Client: Which surface of the target does this nanobody cover?

Consultant: A face built from helix, strand and neighbouring loops on a bacterial DUF1330 domain-containing protein, mixing hydrophobic and charged side chains. Every structure and binding effect here is computed, not measured.

Client: The target sequence is: MNGLLSMTETKKGYLIILFQSINNMEKFEAYRQLAAPVLENCGARFLTRGMPEKTYEHGQSERVVLLEFDSVAAAISLYESPAYQESLKALGDGAVRDVRIVAGY

The starting nanobody is: QVQLVESGGGLVQPGGSLRLSCAASGSISSMYVMGWYRQAPGEQRESVASMFDDGSTYYADSVKGRFTISRDNAKNTVALQMNSLKPEDTAVYYCHAETVPDRRLVSYWGQGTQVTVSS

Modelled complex:
């Protein structure tokens, strides 16, 4: 395989965070303080961050965060990084989240 | 760019009150959280109070019941009402905001305002 493969675009990676509940504001604030600098320095783009404008079916009226990375590997690397994992320890049981990483086209 | 401008610090006697204000200026299109941190000499900076975009709030245990964070949407400001002040509240107070200009998370910090509680 040659020059055509070397021109192949890297698919984006998406980190999708669907909050289901925030159970403890102290733990959530501690998570935020540790996670913010990690997220600020990781190069991800926030495509959305906030409360739903509308919900349907099983949709919950809880925060949604959608982050775009240059690749799936970059999204995984962020989540598994020691700094981000430390923020998750601070979060503990303070929130329940459904977290998924998917490739874009 | 965002600039945070604090006001309202000063010297007050124990039991007194102060009201801190922070005005955000510049190109603010979305604000996830605004709040107040403080740092006393020789101590780490600590979060005092925060207000999130859905109106929910956080208060440090040491200030619950005495401090109240509020937002003035017309003036794009956040305020911290500090009642029943104690000497241990003496610190530099910093306004902080977290937003996503150009879709990147950025933290903004004010220059700080001194609060001194002393007889």

Numbering is sequential along each chain, with no antibody scheme. The first edit is p.Asp53Ser in the binder's CDR2, where aspartate forms a salt bridge with target Arg63. Would the variant lose grip?

Consultant: No, its predicted grip tightens, making it the incumbent, our best design so far. Ser53 has no steady contact, but binder Ser56 gains a hydrogen bond to Arg63. Binder Asp54 already pairs with that arginine, so Asp53 may be dispensable in this setting.

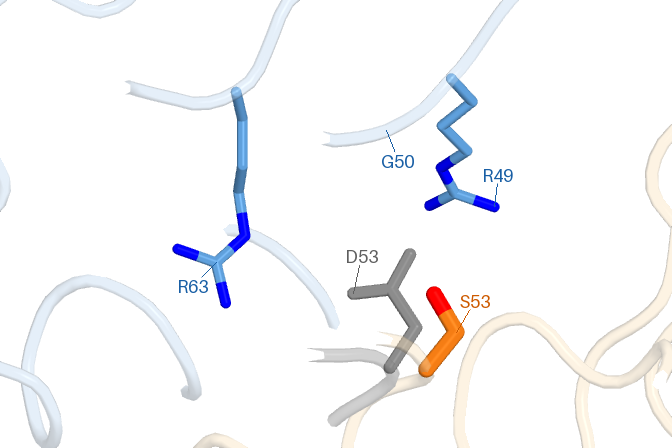
Binder p.Asp53Ser near target Arg49 and Arg63, with the old side chain gray, the new one orange and target residues blue. Dashes in these pictures mark polar contacts in a single prediction; the text goes by what most predictions agree on, which may be fewer bonds.

Client: Binder Leu105, in CDR3, rests against target Ala36, Glu40 and Phe46. Explain what p.Leu105Pro does.

Consultant: It severely impairs predicted binding, and no reliable pose emerges. Proline probably cannot fill leucine's place, and it constrains the backbone too.

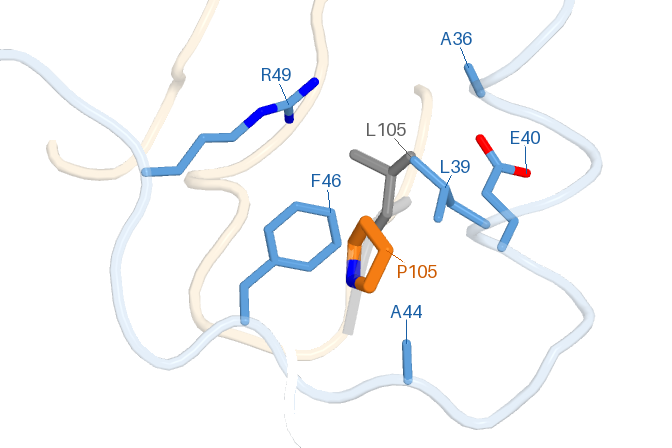
p.Leu105Pro near target Ala36, Glu40 and Phe46, with the variant laid onto the earlier pose.

Client: Binder Ser56 hydrogen-bonds to target Arg63, while Val106 only grazes target Glu40. Are p.Ser56Arg and p.Val106Phe together likely to make it stickier?

Consultant: Yes, it is predicted to be stickier, and both edits carry forward. Arg56 lies against target Ile22 and Met25 and forms a salt bridge with Glu62, despite nearing positive Arg63. Phe106 remains peripheral. Arginine's long stem and charged tip seem well suited, though this round cannot separate the edits.

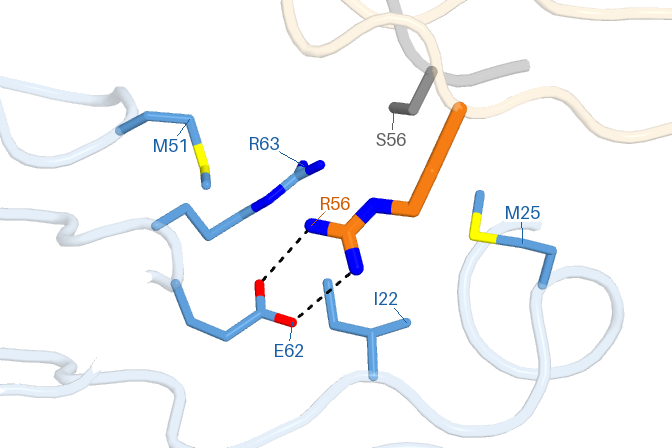
p.Ser56Arg among target Ile22, Met25, Glu62 and Arg63.

Client: Binder Tyr32, in CDR1, touches target Arg49 and hydrogen-bonds to Arg63; Leu105 sits by target Ala36, Glu40 and Phe46. How does p.Tyr32Arg with p.Leu105Asn rank against the incumbent?

Consultant: Far below it in predicted binding. The new arginine touches target Arg49 and Gly50 and pairs with target Glu53, but Asn105 has no lasting contact. Lost hydrophobic packing or added positive charge among arginines could be responsible.

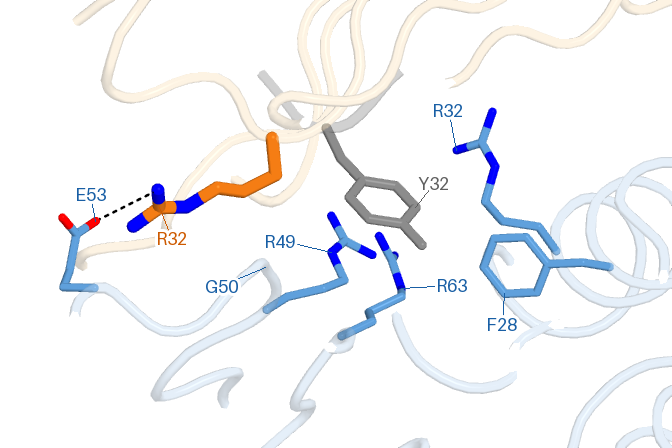
p.Tyr32Arg near target Arg49, Gly50, Glu53 and Arg63.

Client: Binder Arg56 reaches target Ile22, Met25 and Glu62. In basic terms, what does p.Arg56Trp do to affinity?

Consultant: It sharply reduces predicted affinity. Tryptophan contacts target Ile22, Met25, Phe28 and Arg63, but the Glu62 salt bridge is gone and CDR1 loses contacts. Hydrophobic bulk apparently cannot replace the charge pairing.

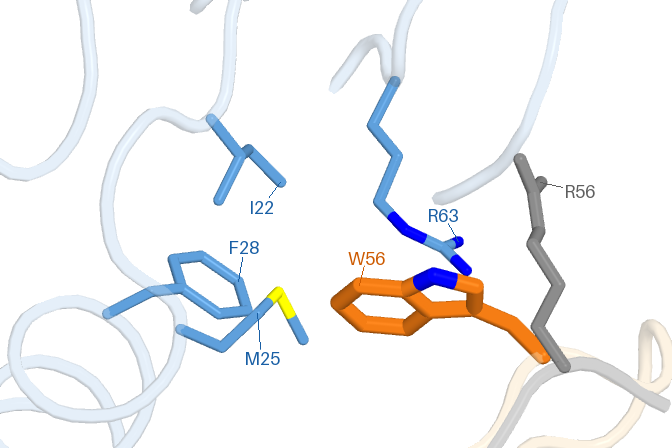
p.Arg56Trp near target Ile22, Met25, Phe28 and Arg63, with the old binder laid onto the new pose.

Client: Binder Arg103 lies along target Arg45 and Leu47, with a backbone hydrogen bond to Phe46, which Leu105 also touches. Would p.Arg103Thr with p.Leu105Thr lose grip?

Consultant: Yes, its modelled grip loosens greatly. Thr103 only brushes Phe46, Thr105 makes no steady contact, and binder Val100 also leaves Phe46. The shorter side chains may unseat CDR3, though neither can be blamed alone.

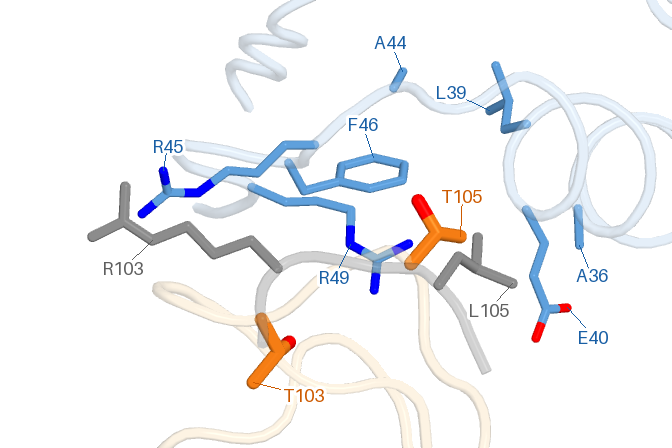
p.Leu105Thr and p.Arg103Thr near target Ala36, Glu40, Arg45 and Phe46.

Client: Explain what p.Leu105Ile alone does, given leucine's contacts with target Ala36, Glu40 and Phe46.

Consultant: It badly impairs predicted binding. Isoleucine keeps those partners and adds target Leu39, while binder Arg104 loses touch with target Arg45. The contacts hardly explain so large a drop; perhaps branching next to the backbone fits poorly.

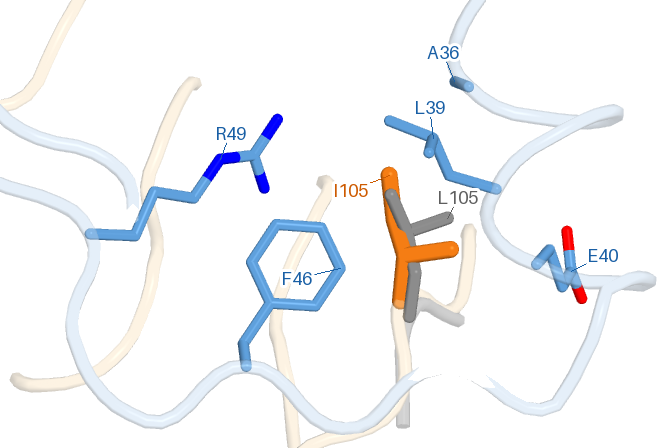
p.Leu105Ile near target Ala36, Leu39, Glu40 and Phe46.

Client: Is p.Arg56Ser with p.Leu105Tyr likely to be stickier? They replace the binder residues facing target Glu62 and Phe46, respectively.

Consultant: No, it is predicted to be far less sticky, with no trustworthy pose. Serine cannot form the salt bridge and tyrosine may be too large, but their effects are confounded.

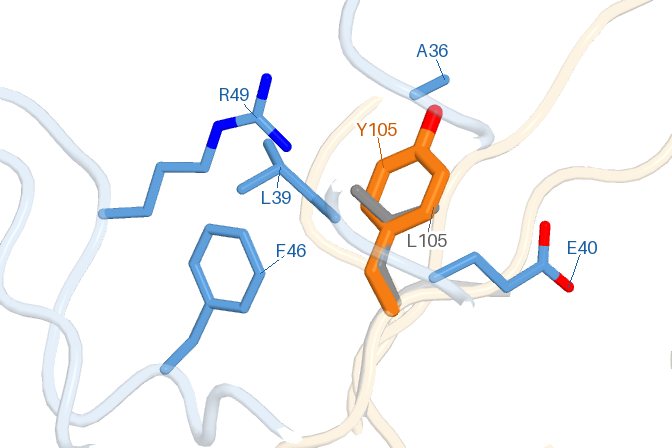
p.Leu105Tyr near target Ala36, Leu39, Glu40 and Phe46.

Client: In CDR2, Phe52 nestles against target Met25, Phe28 and Arg32, and Tyr58 covers target Glu26 and Glu29. Where does p.Phe52Trp with p.Tyr58Ile rank?

Consultant: Far below the incumbent in the predictions. Both keep their partners; Trp52 adds a hydrogen bond to Glu29, and Ile58 reaches Met25. However, binder Ser47 loses its bond to Glu29, and binder Arg56 leaves target Ile22. Either edit might disturb a close fit along this helix.

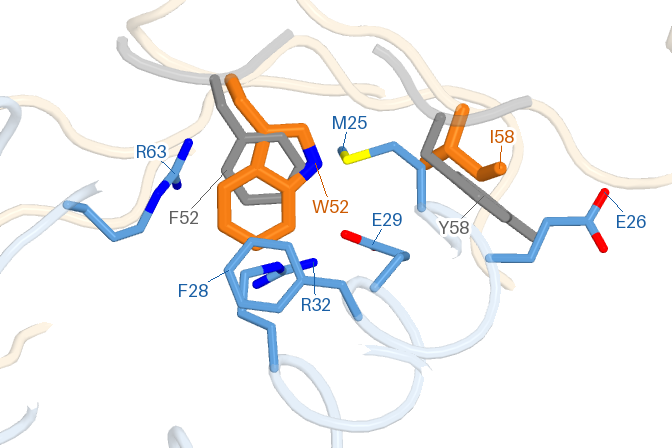
p.Phe52Trp and p.Tyr58Ile near target Met25, Glu26, Phe28, Glu29 and Arg32.

Client: Binder Ser53 has no steady target contact. What does reverting it, p.Ser53Asp, do to affinity?

Consultant: It raises predicted affinity and gives a new incumbent. The salt bridge to target Arg63 returns, while binder Tyr32 loses its hydrogen bond there. Unlike in the first round, the binder now has Arg56 close to Arg63, so aspartate may offset that crowding of positive charge.

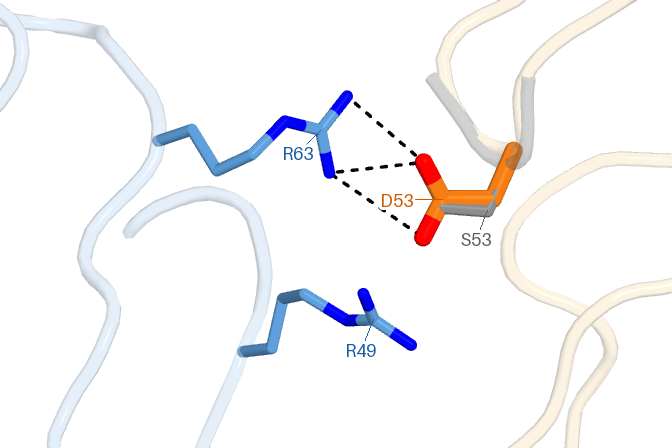
p.Ser53Asp near target Arg49 and Arg63.

Client: Binder Val33, in CDR1, leans on target Arg32. Would p.Val33Pro lose grip?

Consultant: Yes, its predicted grip loosens considerably. Proline still touches that arginine, but binder Tyr32 stops packing against target Arg49 and Arg63, gaining a backbone hydrogen bond to Arg49 instead. Binder Asp54 also nears the like-charged target Glu62. Proline probably reshapes the loop.

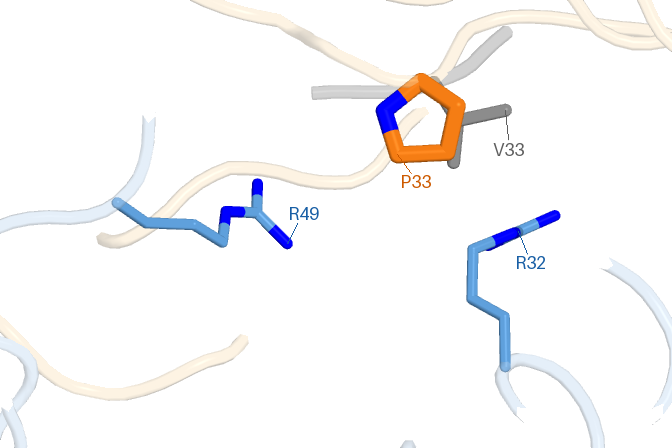
p.Val33Pro near target Arg32 and Arg49.

Client: Binder Thr57 skims target Met25, and Arg104 touches target Gly43 and Ala44, hydrogen-bonding to their backbone. Explain what p.Thr57Met with p.Arg104Met does.

Consultant: It leaves predicted binding about unchanged, so the incumbent stays. Met57 is still marginal, while Met104 lies against target Gly43, Ala44 and Arg45. That packing may make up for the lost hydrogen bonds.

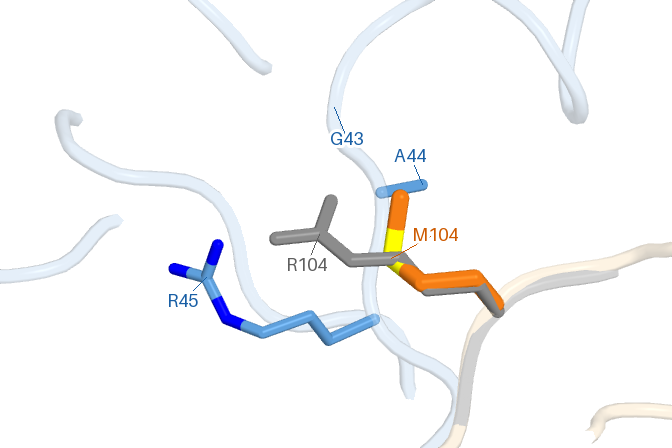
p.Arg104Met beside target Gly43, Ala44 and Arg45.

Client: Is p.Tyr58Asn likely to be stickier? It replaces the ring covering target Glu26 and Glu29.

Consultant: No, the model makes it less sticky. Asn58 touches target Met25 and Glu29 and hydrogen-bonds to the Glu26 backbone, while binder Ser47 loses its bond to Glu29. A small amide probably covers the helix less well than a ring.

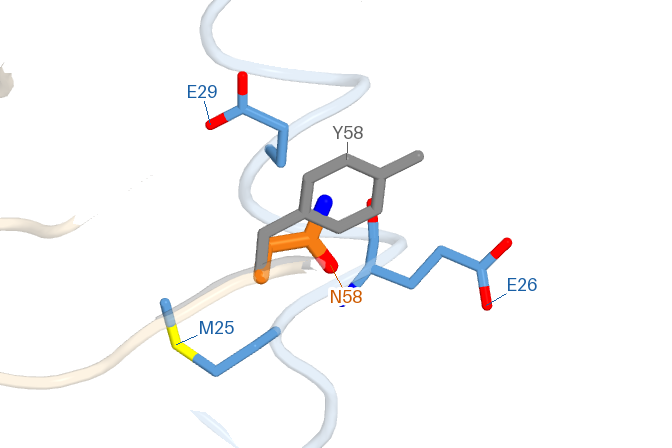
p.Tyr58Asn near target Met25, Glu26 and Glu29.

Client: How does p.Arg56Ser alone rank, given arginine's contacts with target Ile22, Met25 and Glu62?

Consultant: Far below the incumbent in computed binding. Serine hydrogen-bonds to target Arg63 but reaches none of those partners. Since binder Phe106 is still present, this points to Arg56 as the main source of their joint gain.

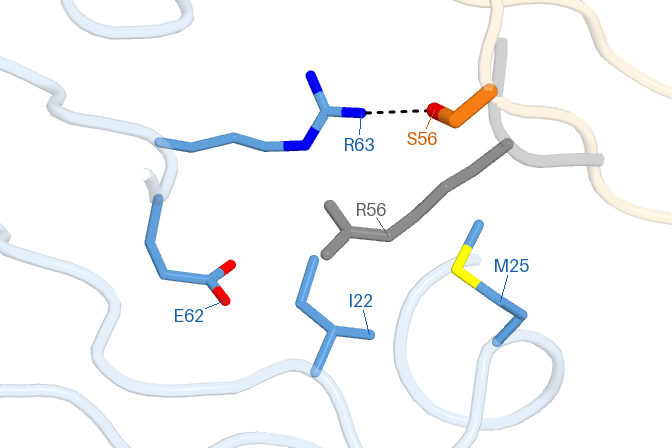
p.Arg56Ser near target Ile22, Met25, Glu62 and Arg63.

Client: Binder Arg104 bonds to the backbone of target Gly43 and Ala44. What does p.Arg104Tyr do to affinity?

Consultant: It leaves predicted affinity about where it is, and is not kept. Like methionine, tyrosine rests on target Gly43, Ala44 and Arg45 without those hydrogen bonds, suggesting that various large side chains can serve here.

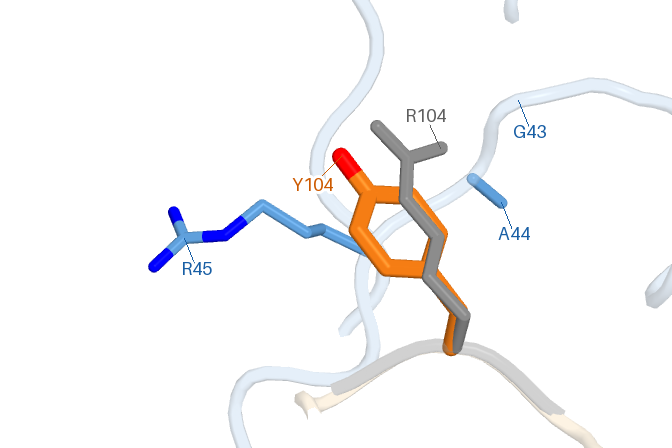
p.Arg104Tyr beside target Gly43, Ala44 and Arg45.

Client: Binder Tyr58 lies over target Glu26 and Glu29. Would p.Tyr58Arg lose grip?

Consultant: Yes, its predicted grip weakens greatly, although arginine touches both, reaches target Met25 and forms a salt bridge with Glu26. The contacts do not explain the loss. As with asparagine, the missing ring may matter.

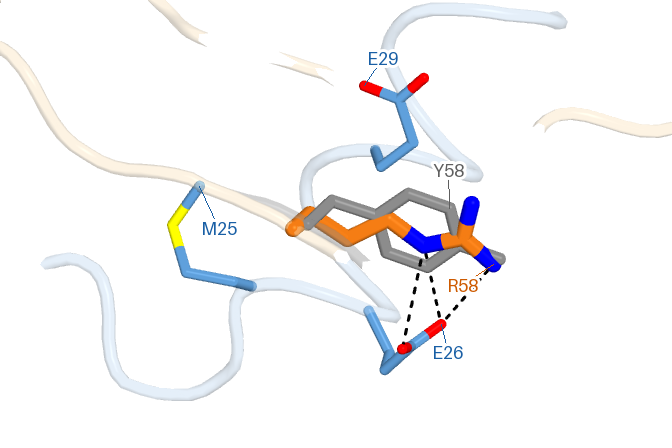
p.Tyr58Arg near target Met25, Glu26 and Glu29.

Client: Which design is best overall?

Consultant: The one carrying p.Ser56Arg and p.Val106Phe, with Asp53 restored. It is predicted to bind far better than the start, with a confidently modelled interface.

Its sequence is: QVQLVESGGGLVQPGGSLRLSCAASGSISSMYVMGWYRQAPGEQRESVASMFDDGRTYYADSVKGRFTISRDNAKNTVALQMNSLKPEDTAVYYCHAETVPDRRLFSYWGQGTQVTVSS

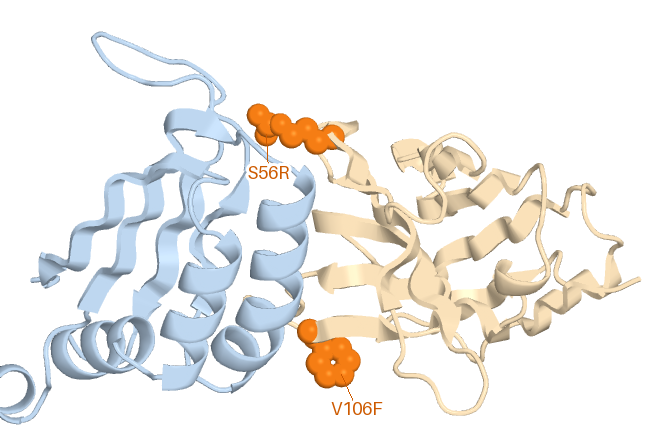
The final complex, with the target pale blue, the binder pale orange and side chains that differ from the start as orange spheres.

Client: What does this target want from a binder?

Consultant: In CDR2, the predictions favor Arg56, long enough to cross target Ile22 and Met25 and charged to meet Glu62. With it present, they favor Asp53 joining Asp54 at target Arg63. Binder Phe52 and Tyr58 lay aromatic rings on the helix around target Met25 and Glu29.

In CDR3, they favor leucine specifically at 105, against target Ala36 and Phe46. Binder Arg103 runs along the target strand and Glu98 pairs with target Arg32 and Arg49, though neither is tested alone. Position 104 tolerates methionine or tyrosine.

They argue against proline at binder positions 33 and 105, even isoleucine at 105, serine or tryptophan at 56, and giving up the ring at 58 for a new hydrogen bond or salt bridge.